Mutating a minibinder against a cyanobacterial circadian clock protein

The starting design is a 78-residue minibinder that lies across a circadian clock protein from Cyanophyceae. All structures and binding changes here are computed predictions, not experimental observations.

Starting design: GMSEEEAVEESLKDFSEEDRKQFLKIYEKYRSLGLKEGEAGDVIIGPGEVRFPSKKTGNPKTLRLPEEDQDFFARLLQ

Target: MFAMKSTYSLKLYIASNTVNSQLAMNTLTEICHEDLNDDCHIEIIDILDNFEKAETEKIVAIPTLLLQSAYSSQKRLVGNLSNREQVLQEIKMLQKNAVYN

A model of the two together, with the target as the first chain:
């Protein structure tokens, strides 16, 4: 895996004409800043421009968030990211260290 | 790497059993439609649309969901 600069990878698959991507981006940015100490890589992937990536990752619905850390397998969250509680629960399952800032 | 089956299972893991069954029913409906039209058989469902990768040109096709499917996915994905 080449993306070792950040501990957490947050990849959001969208279609720019079918989802509120700004709301989703705001949620990911807040989580990264407030819960992950800005130690994250956020990538927004528009399937209209990146169909091959969506096919490789086996995306079946949008929006879909792919969550991964250096310490765990990839997790997927399908649906609107405004359900912050669910996103945070999955992130807690990814965390390995005792630092909670 | 996930297999296709693993990716689908992980994607649906937080759905109720009823929502999972309904999602798969609608997913297979559009997958079958795409295959009849000569597409690759993969589909990606959004809150108002379903998209089919195109084998012929690389240009994905987009189909607007009927109201009944839109209501289901609006609740599920929004």
């Amino acid at each position: 895996m080449f993306a070792m600069k950040s501990t957490y990878s947050l990849k959001l698959y969208i279609a720019s004409n079918t989802v509120n991507s700004q709301l989703a981006m705001n949620t990911l940015t807040e989580i990264c800043h407030e819960d992950l100490n800005d130690d994250c890589h956020i990538e927004i992937i528009d399937i209209l421009d990146n169909f091959e990536k969506a096919e490789t990752e086996k995306i079946v619905a949008i929006p879909t968030l792919l969550l991964q850390s250096a310490y765990s397998s990839q997790k997927r969250l399908v649906g609107n990211l405004s359900n912050r509680e669910q996103v945070l629960q999955e992130i807690k399952m990814l965390q390995k260290n005792a630092v909670y800032n | 790497g996930m297999s296709e089956e693993e990716a689908v299972e992980e994607s649906l893991k937080d759905f109720s059993e009823e929502d999972r069954k309904q999602f798969l029913k609608i997913y297979e409906k559009y997958r079958s439609l795409g295959l009849k039209e000569g597409e690759a058989g993969d589909v990606i469902i959004g809150p108002g649309e379903v998209r089919f990768p195109s084998k012929k040109t690389g240009n994905p096709k987009t189909l607007r969901l009927p109201e009944e499917d839109q209501d289901f996915f609006a609740r599920l994905l929004q």

Binder Ile45 pairs its backbone with target Val60 and Ile62, while binder Ile44 nestles against target Ile47, Ile59, Ala61 and Ile62. The binder's first helix runs past target Lys58 and Arg76, its second rests on Val60 and Ala61, and its strands cover Phe51. Binder Leu77 makes a backbone hydrogen bond with target Asn80. Every mutation is in the binder, and each variant is compared with the parent, the best design so far.

1. Are Phe23→Thr, Ile44→Lys and Leu77→Val likely to hurt the interaction? Yes, predicted binding falls sharply, and no reliable pose emerges. All three replace interface residues. Putting a charge into the hydrophobic patch that Ile44 fills is a plausible cause, but the mutations cannot be separated.

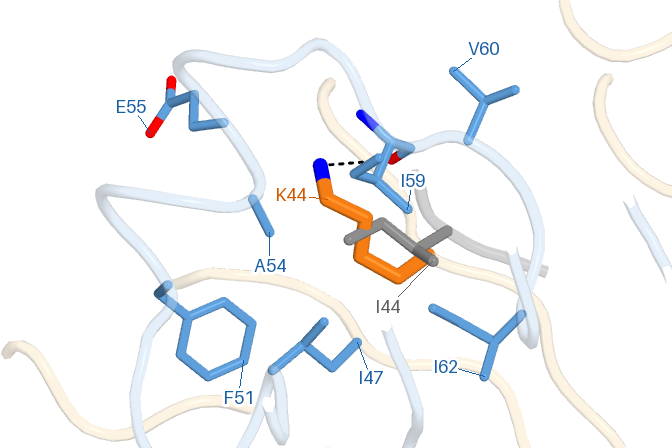
Ile44→Lys near target Ile47, Ile59 and Ile62, with the old side chain gray, the new one orange and target residues blue. Dashes in these pictures mark polar contacts in a single prediction; a bond that most other predictions lack is treated as absent in the text.

2. With Asp42→Ser and Phe52→Tyr, does predicted binding go down? No, it goes up, and this variant becomes the parent. Loop residue Asp42 sits near the like charge of target Glu55, whereas serine hydrogen-bonds to it, probably turning repulsion into attraction. Tyr52 only grazes target Phe51, but binder Ile44 now reaches that ring, and binder Lys36 gains a salt bridge with Glu55.

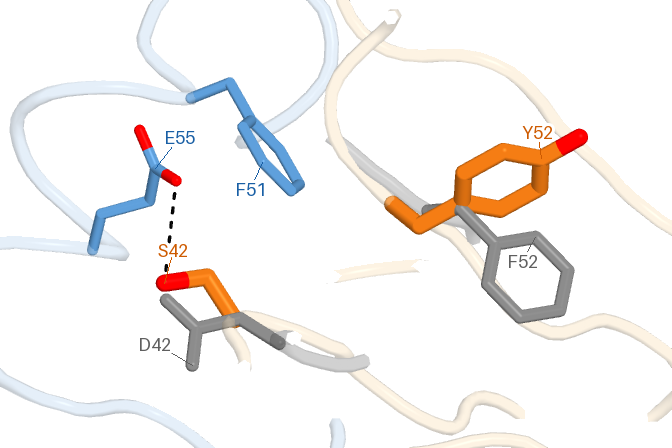
Asp42→Ser and Phe52→Tyr beside target Phe51 and Glu55.

3. Would the binder bind better or worse after Glu4→Arg and Leu76→Ala? Much worse, by prediction, with no dependable pose. These helix residues only brush target Lys58 and Gly79 respectively, so lost contacts explain little. Arginine may repel the lysine, or alanine may loosen the binder's last helix.

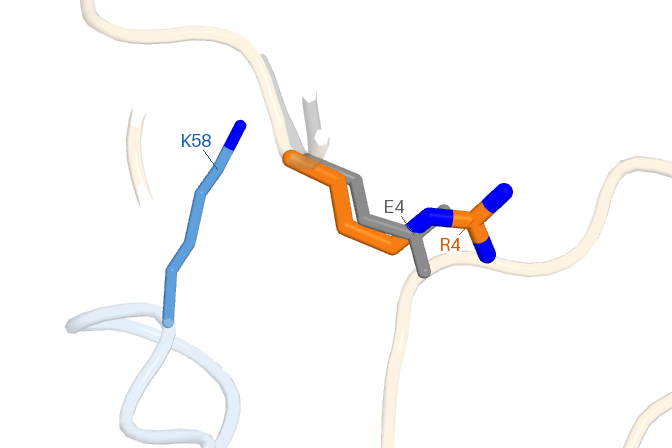
Glu4→Arg beside target Lys58.

4. Should we expect Met2→Leu, Glu10→Asp and Leu76→Ile to do harm? No, predicted binding stays about the same, and the parent is kept. Asp10, in the first helix, adds a salt bridge to target Arg76, while position 2 loses its backbone hydrogen bond to target Lys58. The two may cancel. Ile76, like leucine, just skims target Gly79.

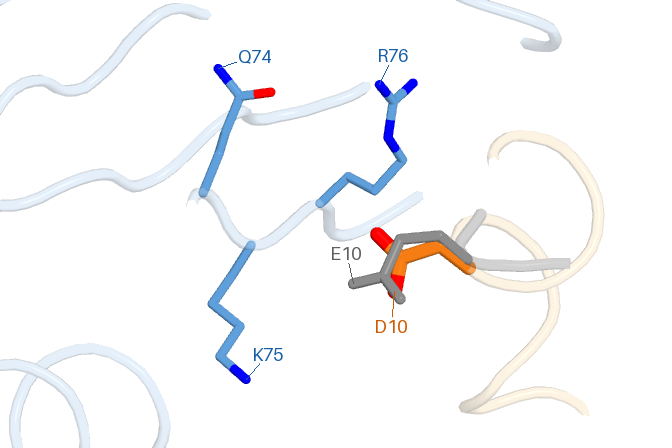
Glu10→Asp near target Lys75 and Arg76.

5. If we introduce Ser11→Gln, Phe15→Tyr, Gly46→Leu and Glu49→Asn, does binding drop? Yes, it is predicted to. Gln11 hydrogen-bonds to the target backbone at Lys58 and Val60, Tyr15 does so at Val78, and Leu46 meets target Ile62; Asn49 has no lasting contact. However, the pose shifts, and binder Met2, Glu10 and Lys13 lose contacts with target Lys58 or Arg76, which may outweigh the gains.

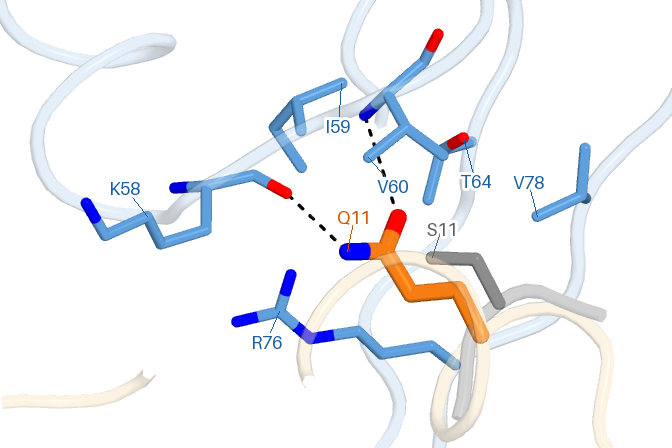
Ser11→Gln among target Lys58, Val60 and Arg76.

6. Is binding better or worse with Glu4→Arg, Ser11→Pro and Phe23→Met? Far worse in the prediction, which finds no convincing pose. Proline probably disrupts the first helix, and methionine removes the ring resting on target Ala61. Arg4 again appears without being isolated.

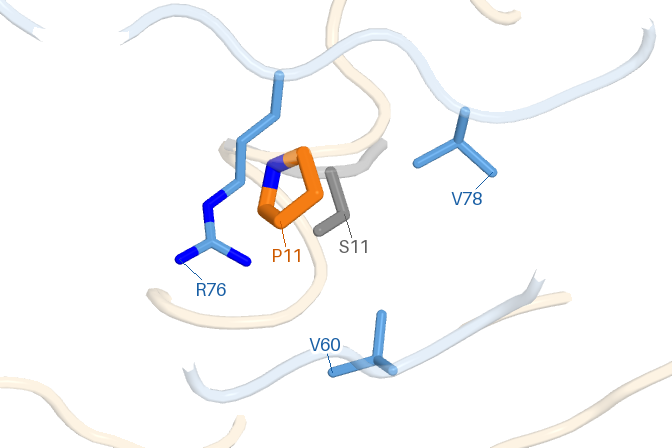
Ser11→Pro laid onto the parent's pose, near target Val60, Arg76 and Val78.

7. Are Ser11→Asn, Gly34→Ala, Pro47→Val and Pro60→Ile likely to weaken the interaction? No, they are predicted to help, and all pass into the new parent. Where serine barely reaches the target, Asn11 hydrogen-bonds to target Arg76 and the Lys58 backbone and lies against Val60 and Val78. It is the likeliest contributor, although other polar contacts disappear, including binder Lys36's salt bridge. Ile60 keeps proline's contact with target Phe51, while Ala34 and Val47 have no steady target partner.

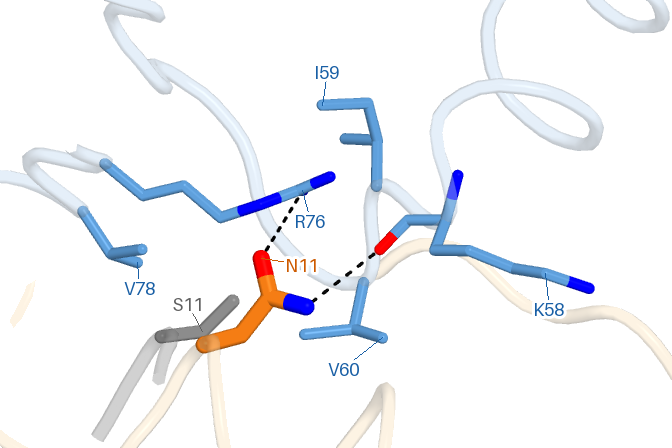
Ser11→Asn among target Lys58, Val60, Arg76 and Val78.

8. Does predicted binding go down with Phe23→Val, Val43→Ala, Ile45→Pro and Pro53→Arg? Yes, steeply, leaving no trustworthy pose. Proline has no amide hydrogen to donate, so it would likely break position 45's backbone pairing. Valine also offers target Val60 and Ala61 less surface than Phe23 does.

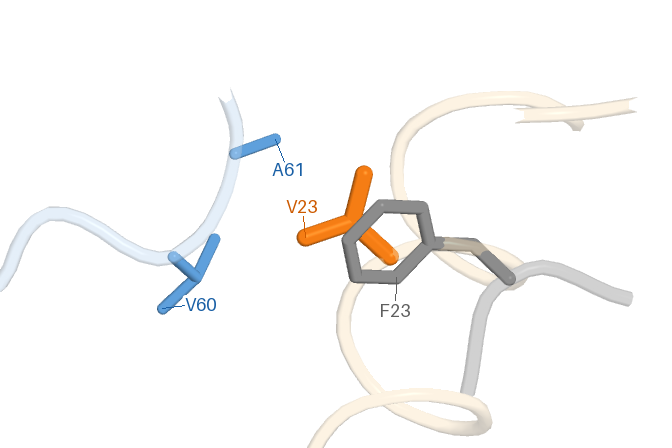
Phe23→Val laid onto the parent's pose, by target Val60 and Ala61.

9. Would the binder hold the target more or less tightly after Glu10→Phe, Asp14→Ser, Phe23→Tyr and Ile45→Leu? Less tightly, as modelled, though the contacts do not show why. Leu45 preserves the backbone pairing, Tyr23 adds a hydrogen bond to the target's Val60 backbone, and Phe10 leans on target Arg76. Removing two acids near that arginine may cost some attraction.

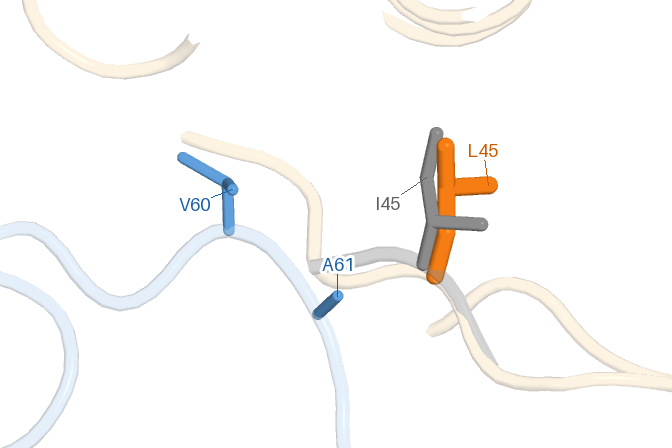
Ile45→Leu beside target Val60 and Ala61.

10. Is the interaction likely to suffer from Ser42→Arg, Gly46→Arg and Leu77→Gln? Yes, it is predicted to suffer badly, and the pose becomes uncertain. The variant replaces the serine bonded to target Glu55, puts a charge beside target Ile62, and makes the side chain on target Ala61 and Gly79 polar. Any of these could be responsible.

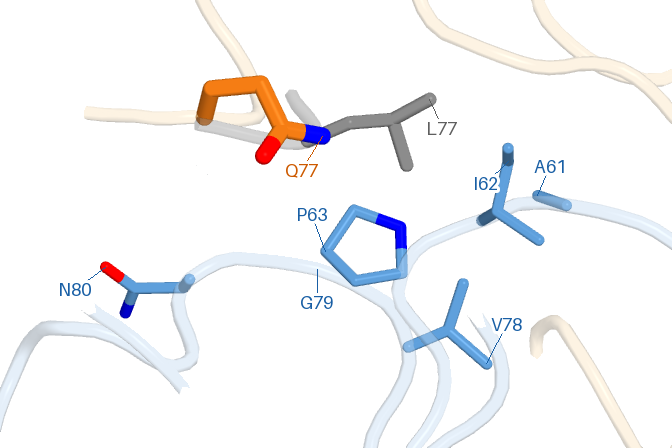
Leu77→Gln laid onto the parent's pose, near target Ala61, Gly79 and Asn80.

11. With Glu4→Asp, Asp14→Pro, Gly46→Phe and Ile60→Arg, does binding fall? Yes, a large fall is predicted. Phe46 reaches target Ala15, Ile47 and Ile62, but binder Ile44 loses target Ile59 and binder Leu77 loses Ala61, suggesting that the ring crowds its neighbours. Arg60 leaves target Phe51 for Leu48, giving up a hydrophobic contact. Asp4 and Pro14 remain peripheral.

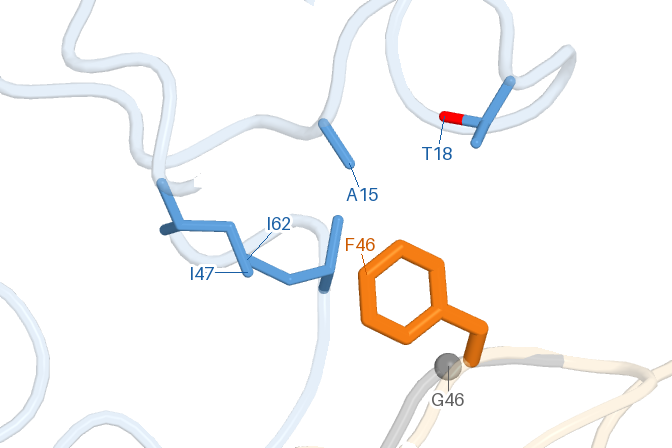
Gly46→Phe against target Ala15, Ile47 and Ile62.

12. Is binding stronger or weaker after Ala7→Tyr, Val8→Asn, Ile44→Gln and Pro53→Met? Much weaker, the prediction says. Gln44 hydrogen-bonds to the target's Ile59 backbone but lets go of Ala61 and Ile62, probably a poor trade in so nonpolar a site. Tyr7 and Met53 stay on target Lys58 and Phe51 respectively, while Asn8 loses a faint contact with target Val60.

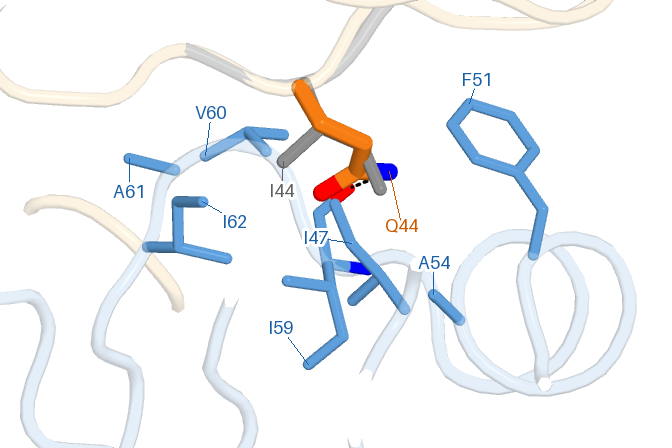
Ile44→Gln among target Ile47, Phe51, Ile59 and Ile62.

13. Are Gly46→Leu, Arg51→Leu and Pro53→Glu likely to hurt? No, predicted binding improves, making this the parent. Leu46 covers target Ile62, and strand residue Leu51 contacts target Ile47, where arginine lay on Leu48. Added hydrophobic burial may explain the gain, since Glu53 stays on target Phe51 but brings a like charge near Glu55. Leu46 also appears in variant 5, so it does not guarantee a gain.

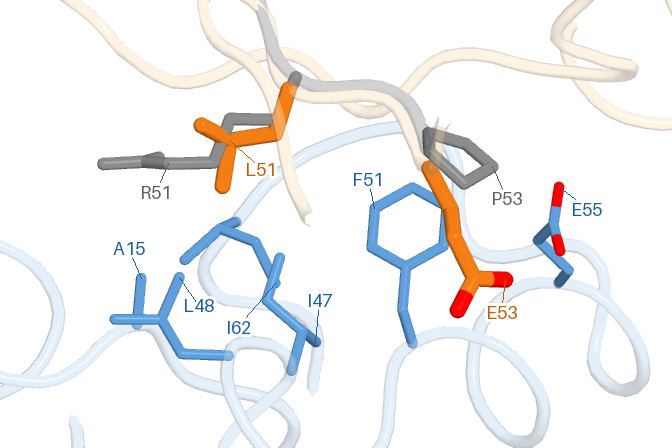
Arg51→Leu and Pro53→Glu near target Ile47, Leu48, Phe51 and Glu55.

14. Do Met2→Leu, Asn11→Val and Tyr27→Phe lower predicted binding? Yes, it drops. Val11 still touches target Val60 but cannot make asparagine's hydrogen bonds, and binder Leu12 and Phe15 lose target Val78. Phe27 keeps tyrosine's contact with Val60. Leu2 loosens its hold on target Lys58, but variant 4 tolerates it, which points toward position 11.

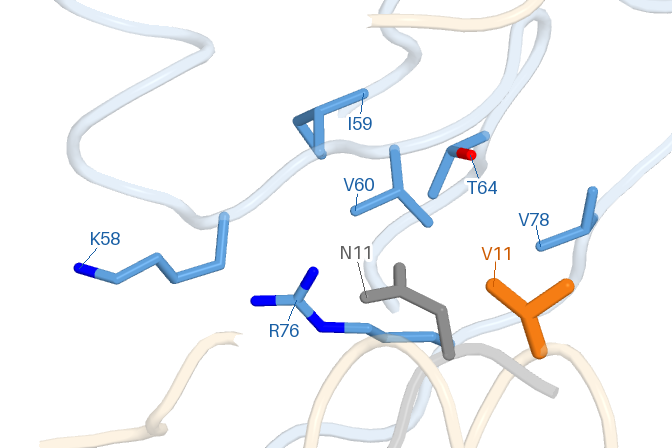
Asn11→Val among target Lys58, Val60, Arg76 and Val78.

15. Would binding be better or worse with Leu51→Ala and Glu53→Met? Neither, it is expected to be similar, so the parent stays. Ala51 gives up most of the contact with target Ile47, while Met53 rests on target Phe51 and Glu52 and removes the like charge near Glu55. These effects may offset each other.

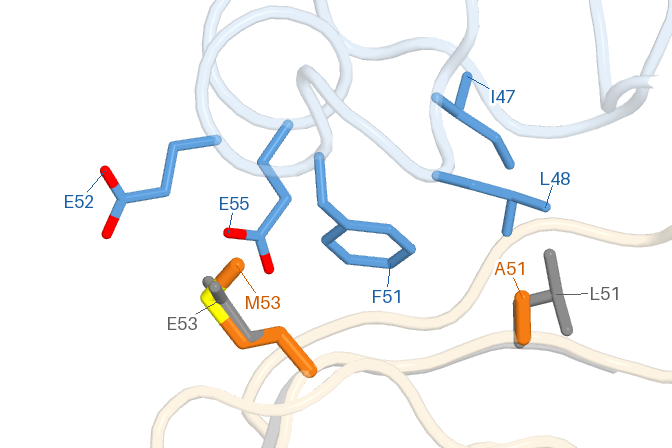
Leu51→Ala and Glu53→Met near target Ile47, Phe51, Glu52 and Glu55.

16. Might Phe15→Ile, Tyr52→His and Glu53→Asp harm the interaction? Yes, the predicted loss is large, with no settled pose. Isoleucine replaces the ring on target Val78, and aspartate retains the charge near target Glu55. Tyr52 has little target contact, so any effect there may act through the binder's own strand.

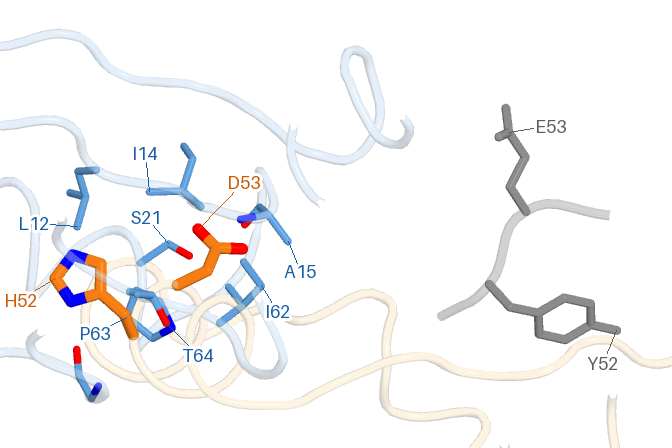
Tyr52→His and Glu53→Asp laid onto the parent's pose, with target Ala15, Ile62 and Pro63 among the residues drawn.

17. If we introduce Val47→Ile and Gln78→Lys, does binding go down? Yes, according to the prediction. Before and after, position 47 only brushes target Asn20, and position 78 only brushes the target loop from Gly79 to Ser82. The contacts leave this result unexplained.

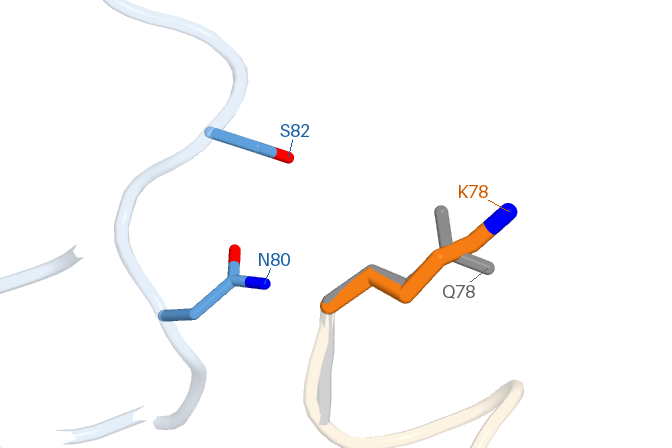
Gln78→Lys near target Asn80 and Ser82.

18. Does the binder fare better or worse with Leu46→Phe, Tyr52→Asn and Leu77→Val? Far worse, by prediction, and no credible pose remains. Phenylalanine may again be too bulky beside target Ile62. Valine suits helices poorly and could disturb position 77's backbone bonds to target Asn20 and Asn80.

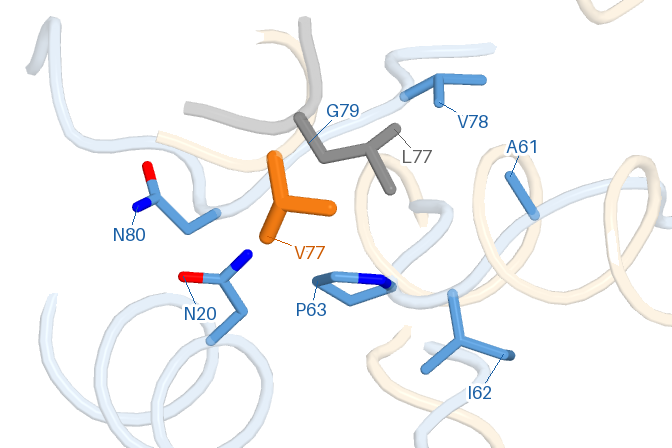
Leu77→Val laid onto the parent's pose, near target Asn20, Gly79 and Asn80.

19. Are Ala7→Asp, Asn11→Thr, Ser42→Thr and Tyr52→His likely to do damage? Yes, predicted binding falls a long way. Thr11 keeps target Val60 but loses the hydrogen bonds to Lys58 and Arg76, and Thr42 exchanges the bond to target Glu55 for contact with Phe51. These polar losses are plausible causes. Asp7 stays on Lys58, and His52 has no steady target contact.

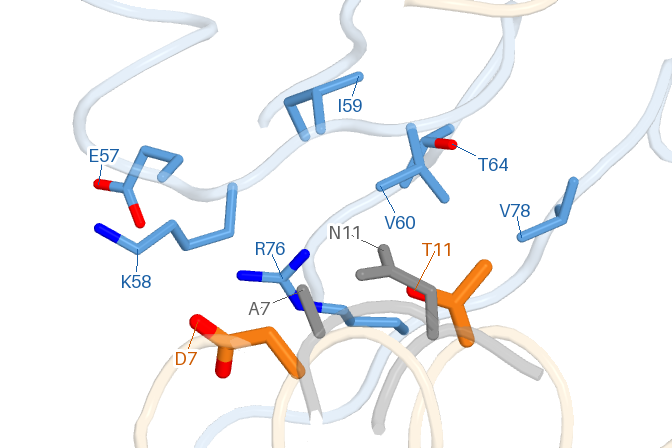
Asn11→Thr and Ala7→Asp near target Lys58, Val60 and Arg76.

The best design is variant 13, which combines the mutations of variants 2, 7 and 13. It has a confidently modelled interface and is predicted to bind far better than the start.

Final design: GMSEEEAVEENLKDFSEEDRKQFLKIYEKYRSLALKEGEAGSVIILVGEVLYESKKTGNIKTLRLPEEDQDFFARLLQ

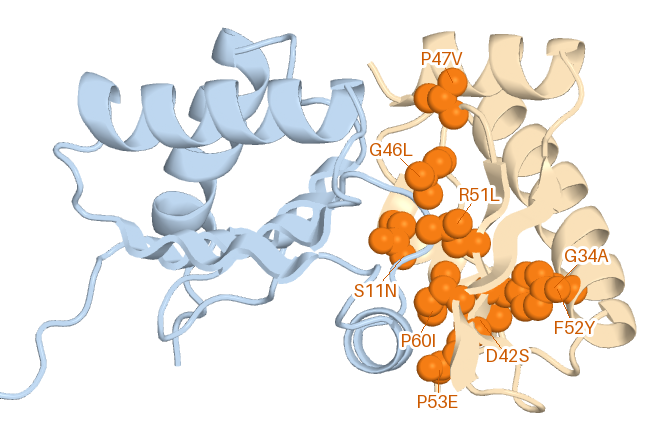
The final complex, with the target pale blue, the binder pale orange and side chains that differ from the start as orange spheres.

The predictions favor a binder that pairs its backbone with target Val60 and Ile62 through position 45 and surrounds that pairing with hydrophobic side chains. Binder Ile44 fills the central patch, Leu46 covers target Ile62, and Ile60 meets target Phe51. Aromatic rings at binder positions 15, 23 and 27 cover target Val78, Ala61 and Val60, while Leu77 holds its backbone against target Asn20 and Asn80. At the edges, the predictions favor compact hydrogen-bonding residues: binder Asn11 for target Lys58 and Arg76, and Ser42 for target Glu55.

They disfavor polar or charged residues at binder positions 44 and 60, phenylalanine or arginine at 46, proline at 11 or 45, and replacing Phe23, Tyr52 or Leu77 with the alternatives tried. Because every variant carries several mutations, these preferences remain inferences.